# Mutating a nanobody against a Streptomyces TetR family protein

The target was a TetR family transcriptional regulator C-terminal domain-containing protein from Streptomyces.

Target sequence: MRGCPFLDAAAEYPDPDSAVHSCARDRKLLMLRLVTDLVTELGCREPAALAEQLVTLADGAAARARVLDDPEYGRHARAAAEILLDHARTGTG

Starting nanobody, numbered sequentially along the chain: DVQLQASGGGSVQAGGSLRLSCVASQNLLFFLGGGWYRQVPGSQRERVALIAGRYTVYAGSVEGRFTISRDNAKNSIYLQMNNLKPEDSAVYYCRAAGVNEYWGQGTQVTVSS

All the structures and binding effects here came from computation, not measurement.

1. Checked in silico, the binder mutations L32V, L50V and Y55R looked like a wash, so the starting design remained our baseline. In a shifted pose, binder V32 kept target L54 and added V35, while binder V50 kept target L38 but lost E41. Binder R55 traded a hydrogen bond to target D86 for one to the L42 backbone and sat near the target's like-charged R89. Gains and losses may have cancelled.

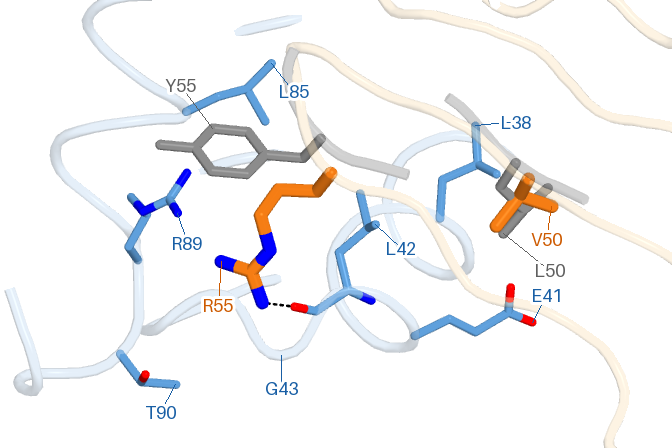
Binder Y55R and L50V near target L38, L42 and R89, with old side chains gray, new ones orange and target residues blue. These views use one predicted model apiece and draw its polar contacts as dashes; only those that persist from model to model count as bonds in the text.

2. Carrying F31R and I51V, the binder was predicted to bind less well than the baseline. In CDR1, F31 had rested against target L57, A58, A77 and R78, whereas binder I51 only grazed target L38. The variant could not be placed reliably, so we had no new contacts to read. A charge in that largely nonpolar patch was one plausible cause.

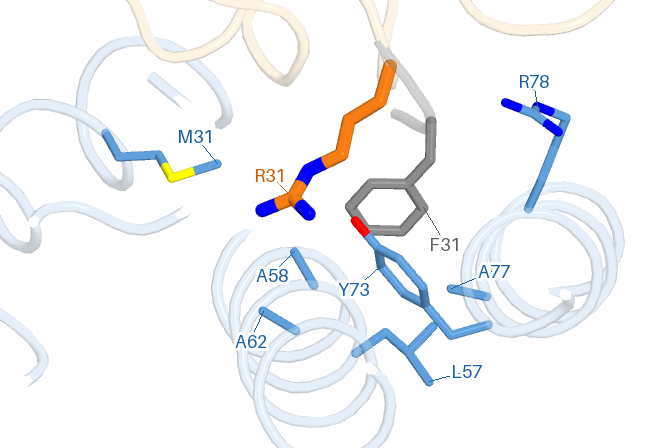
Binder F31R beside target L57, A58, A77 and R78.

3. The variant with F31K and E101Q showed a computed loss in affinity. Again, no dependable pose emerged. It put another positive charge at binder position 31, but also removed the CDR3 charge that had formed a salt bridge with target R27. Either change could have mattered.

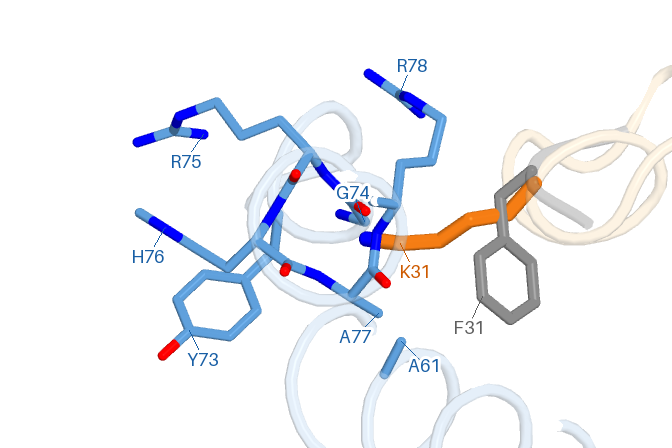
Binder F31K, laid onto the baseline pose, near target G74, A77 and R78.

4. N27Y, F31A and G98N in the binder produced predicted binding about equal to the baseline's, and were not kept. Binder Y27 retained target P71 and added A65, while binder N98 only brushed the target. Binder A31 gave up nearly all of the phenylalanine's packing. That ring therefore seemed dispensable, unless the other mutations compensated.

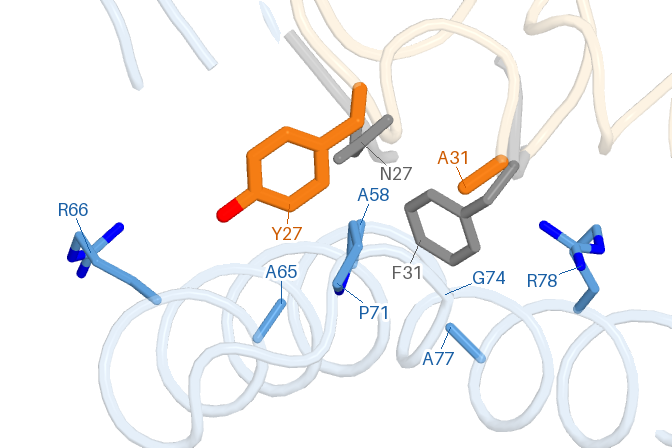
Binder F31A and N27Y near target A65, P71 and R78.

5. G33F with Y55W appeared to improve modelled binding greatly, and this variant became the baseline. In CDR1, G33 had made no lasting contact, but the phenylalanine lay against L38, V39 and L42 on a target helix. In CDR2, W55 preserved the hydrogen bond to target D86 and the packing against L42 and R89. The pose shifted, bringing binder L32 onto target L85 and taking binder F31 away from most of its partners. Covering the hydrophobic helix face probably helped, although neither mutation was tested alone.

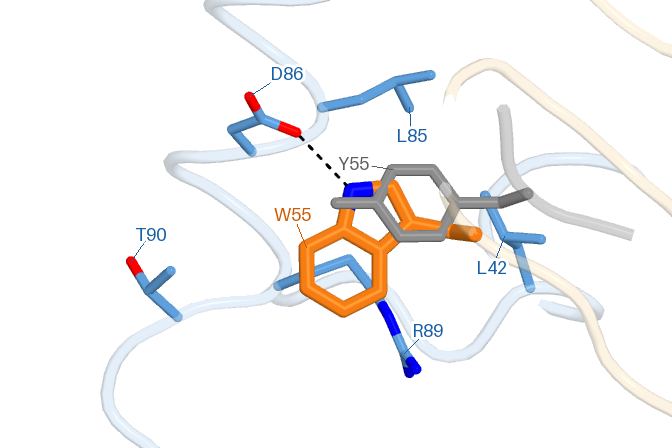
Binder Y55W among target L42, L85, D86 and R89.

6. On computational testing, L29I, L50S and R95A looked like a major downgrade. In CDR2, L50 had leaned on target E41 and L42, while the serine scarcely reached target L38. Binder positions 29 and 95 lost only glancing contacts, but the pose moved and binder N100 lost its hydrogen bond to target R27. Removing nonpolar bulk at position 50 may have contributed.

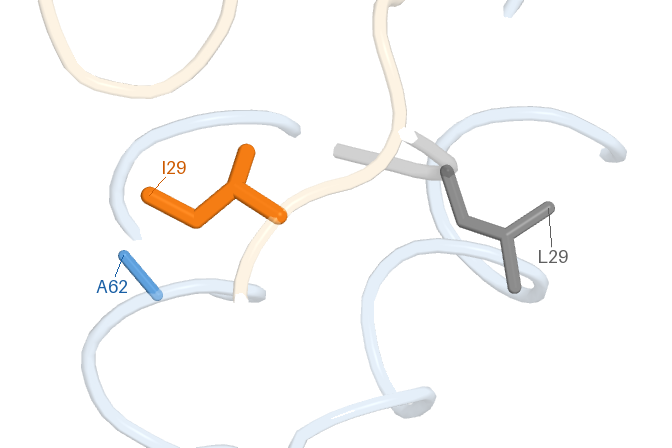
Binder L29I and target A62, with the old binder laid onto the new pose.

7. With L29D, F30E and F33K, the binder's predicted binding fell below the baseline's. Binder D29 and E30 found no steady partners, whereas F30 had touched target G74. In a shifted pose, binder K33 kept target L38 and formed a salt bridge with E41, but abandoned V39 and L42. The new charge pairing apparently did not repay the lost packing.

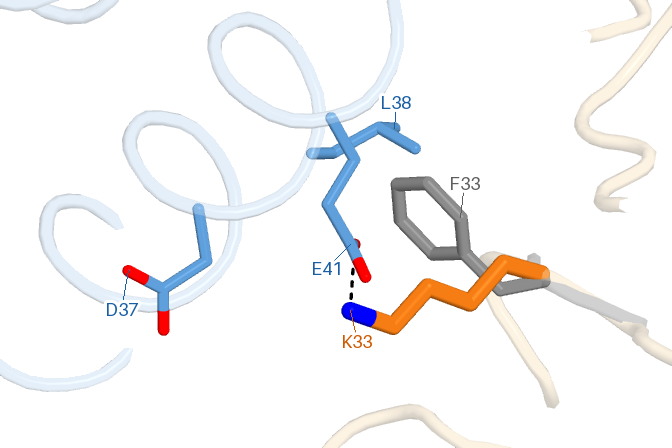
Binder F33K near target L38 and E41, with the old binder laid onto the new pose.

8. The variant combining A52F and A97W gave a large computed loss in affinity. Binder F52 reached beyond target L42 to L54, A81 and L85, and binder W97 met target M31 and V35, where alanine had only skimmed L38. Meanwhile, binder L32 lost target L85, and binder W55 lost target L42. The bigger rings may have crowded their neighbours, but the contacts did not clearly explain so large a loss.

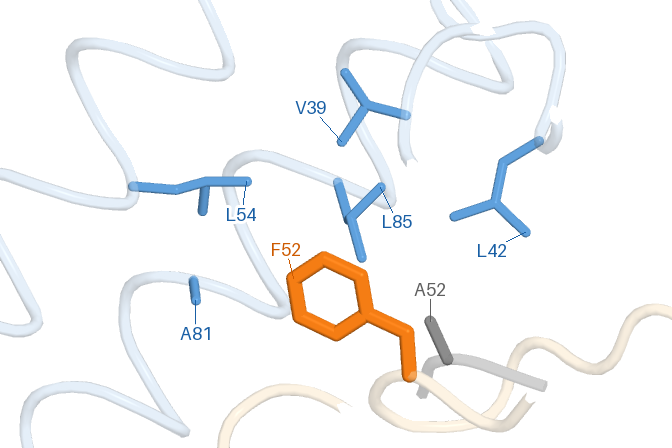
Binder A52F among target L42, L54, A81 and L85.

9. L28F and F33K produced much looser predicted binding than the baseline. Binder position 28 had no stable contact before or after. The pose shifted, and binder K33 again exchanged target V39 and L42 for E41, while binder L32 again lost target L85. Seeing this twice suggested that position 33 needed hydrophobic packing more than a salt bridge.

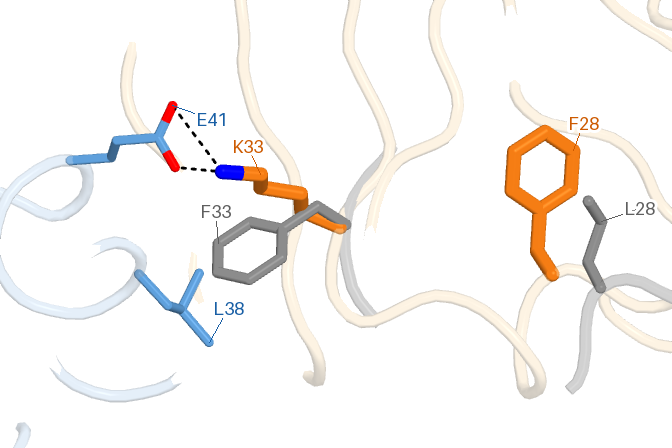
Binder F33K and L28F with target L38 and E41, the old binder laid onto the new pose.

10. L29E, L32R and E101N appeared to impair modelled binding severely. No trustworthy pose was found. In the baseline, binder L32 had nestled among target L54, A81 and L85, binder E101 had rested on target L34, and binder L29 had hardly been engaged. Putting arginine into that nonpolar cluster seemed the likeliest problem, though it was not isolated.

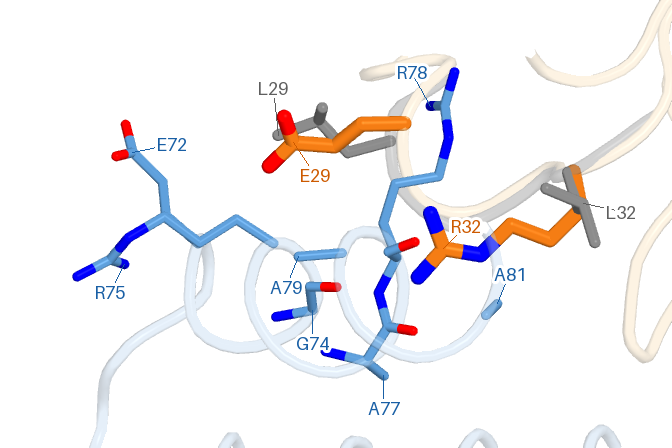
Binder L32R and L29E, laid onto the baseline pose, near target R75, R78 and A81.

11. Checked by computation, L28V and L50V looked roughly neutral, and the baseline stayed. Binder position 28 still had no steady partner, and position 50 moved from target E41 and L42 to L38. Valine at 50 had now appeared in two neutral variants, suggesting that a smaller side chain was tolerated if it stayed nonpolar.

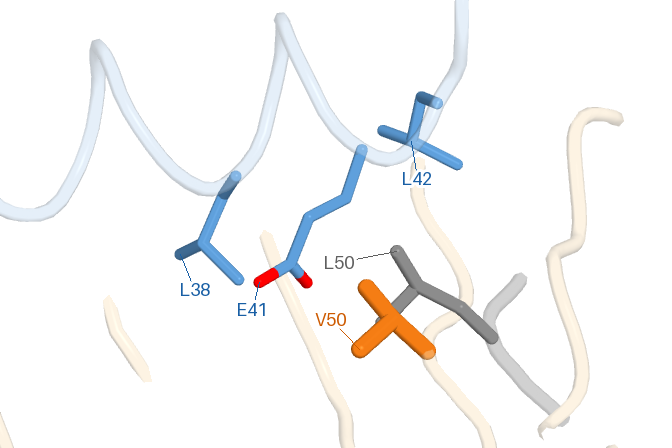
Binder L50V beside target L38, E41 and L42.

12. Carrying F30S and G98F, the binder improved in predicted binding and became the new baseline. Binder S30 kept the contact with target G74. In CDR3, G98 had merely skirted the target, but the phenylalanine settled against target L54, A58, A77, R78 and A81, much of the patch once covered by binder F31. The backbone of binder L29 also gained a hydrogen bond to target R78. Refilling that patch plausibly helped, although the serine may have contributed.

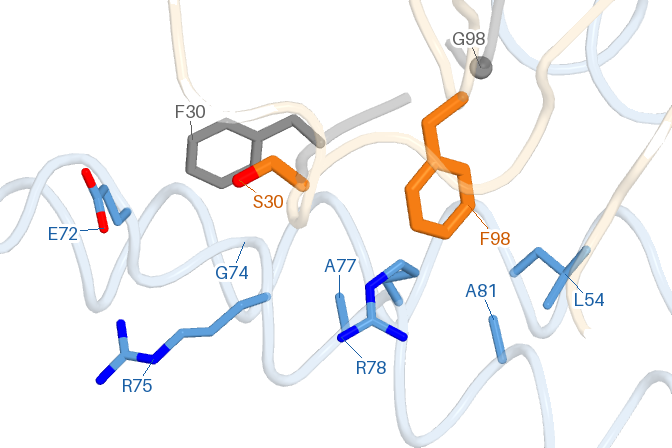
Binder G98F and F30S near target L54, G74, A77, R78 and A81.

13. The A52S and R95Y variant showed a steep drop in computed affinity. Binder A52 had sat against target L42, which the serine only grazed, and binder W55 and V57 lost that leucine too, although binder F33 gained it. Binder position 95 stayed at the fringe of target L34 and L38. Disturbed CDR2 packing was a possible cause, but these modest changes left the size of the drop unexplained.

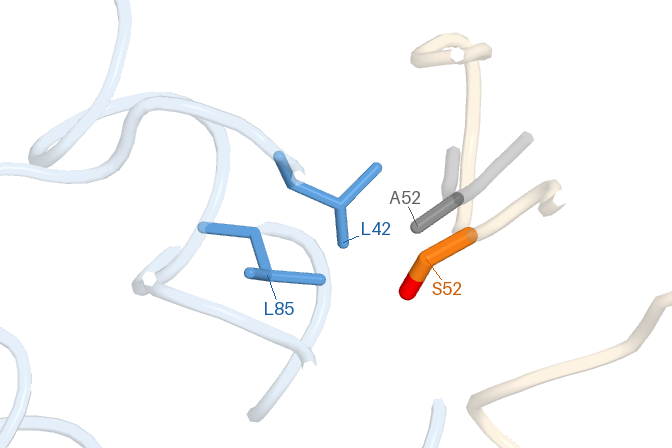
Binder A52S beside target L42 and L85.

14. L29D and F33H produced far weaker predicted binding than the baseline. Binder D29 retained the backbone hydrogen bond to target R78, and binder H33 still met target L38. Elsewhere, binder L32, L50 and W55 lost their packing on target R78, L38 and L42, respectively. Histidine's more polar ring may have suited the hydrophobic helix poorly, though its own contacts showed little difference.

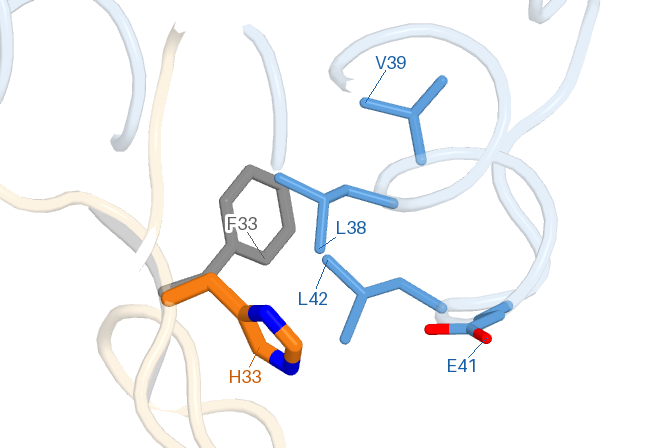
Binder F33H near target L38, V39, E41 and L42.

15. L29D, F31Y and V99S appeared to improve modelled binding, and all three entered the baseline. Binder D29 kept its backbone hydrogen bond and added a salt bridge to target R78, plus packing on R75. Binder Y31 remained peripheral, while binder S99 kept target A58 but gave up M31, V35 and V55. An acid beside two arginines made chemical sense, though it could not take sole credit. Its presence here also suggested that the earlier L29D variants had suffered from their other mutations.

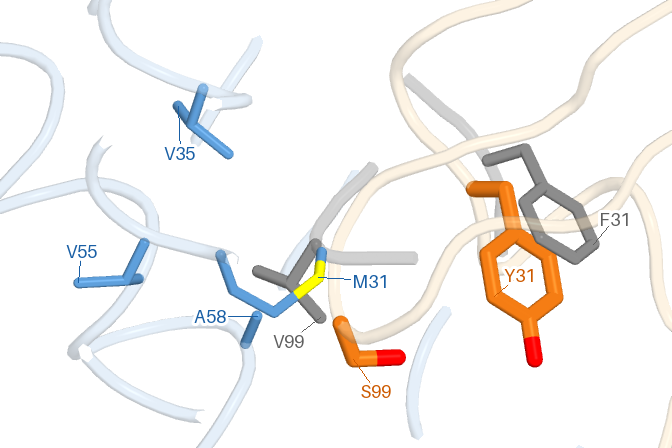
Binder V99S and F31Y with target M31, V35, V55 and A58.

16. Examined in silico, L32D, F33M and G53A looked like a severe downgrade. The variant had no reliable pose. Binder L32 had lain against target R78, A81 and L85, and binder F33 against target V35, L38, V39 and L42, while binder G53 had only brushed target E82. Charging one hydrophobic anchor while removing the other's ring probably undermined the interface.

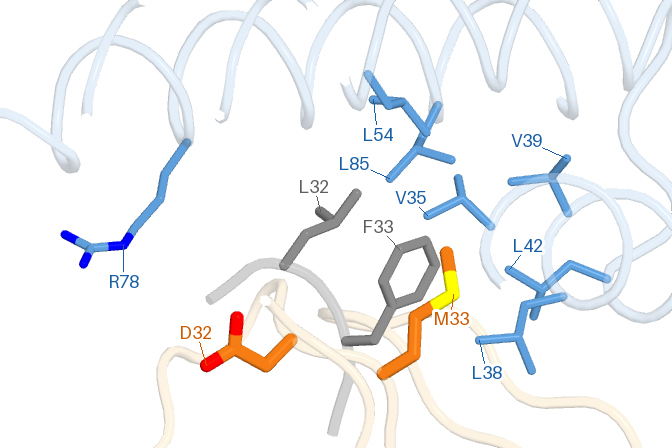
Binder F33M and L32D near target V35, L38, L42, R78 and L85.

The best design overall was variant 15, which carried L29D, F30S, F31Y, G33F, Y55W, G98F and V99S and was predicted to bind far better than the start.

Final sequence: DVQLQASGGGSVQAGGSLRLSCVASQNLDSYLFGGWYRQVPGSQRERVALIAGRWTVYAGSVEGRFTISRDNAKNSIYLQMNNLKPEDSAVYYCRAAFSNEYWGQGTQVTVSS

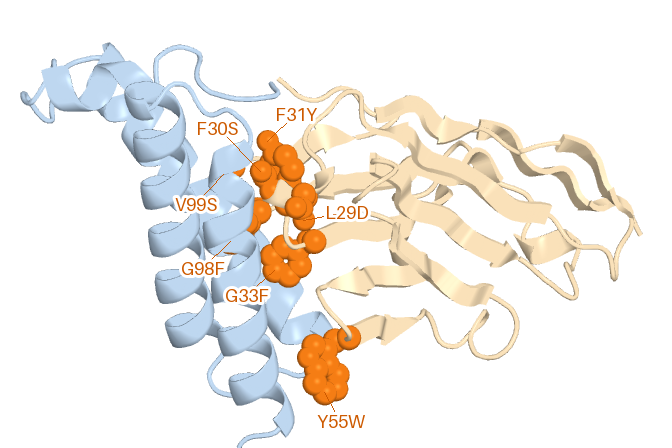
The whole final complex, with the target pale blue, the binder pale orange and side chains that differ from the start as orange spheres.

So what did this target want? The predictions favored hydrophobic cover for its helices: binder F33 on target V35, L38, V39 and L42, binder L32 on target A81 and L85, and binder F98 on the patch around target L54, A58 and A77. They also favored tryptophan at binder position 55, hydrogen bonding to target D86, and leucine or valine at position 50. Around that core, the preferred design paired binder D29, R47 and R54 with target R78, E41 and D86, respectively.

The predictions disfavored variants with a charge at binder position 32, lysine or histidine at 33, a positive charge at 31, serine at 50, or replacements for binder A52 and R95. Because mutations always came in groups, those assignments remained inferences. Overall, the models favored keeping the nonpolar core intact and adding salt bridges only where they left its packing in place.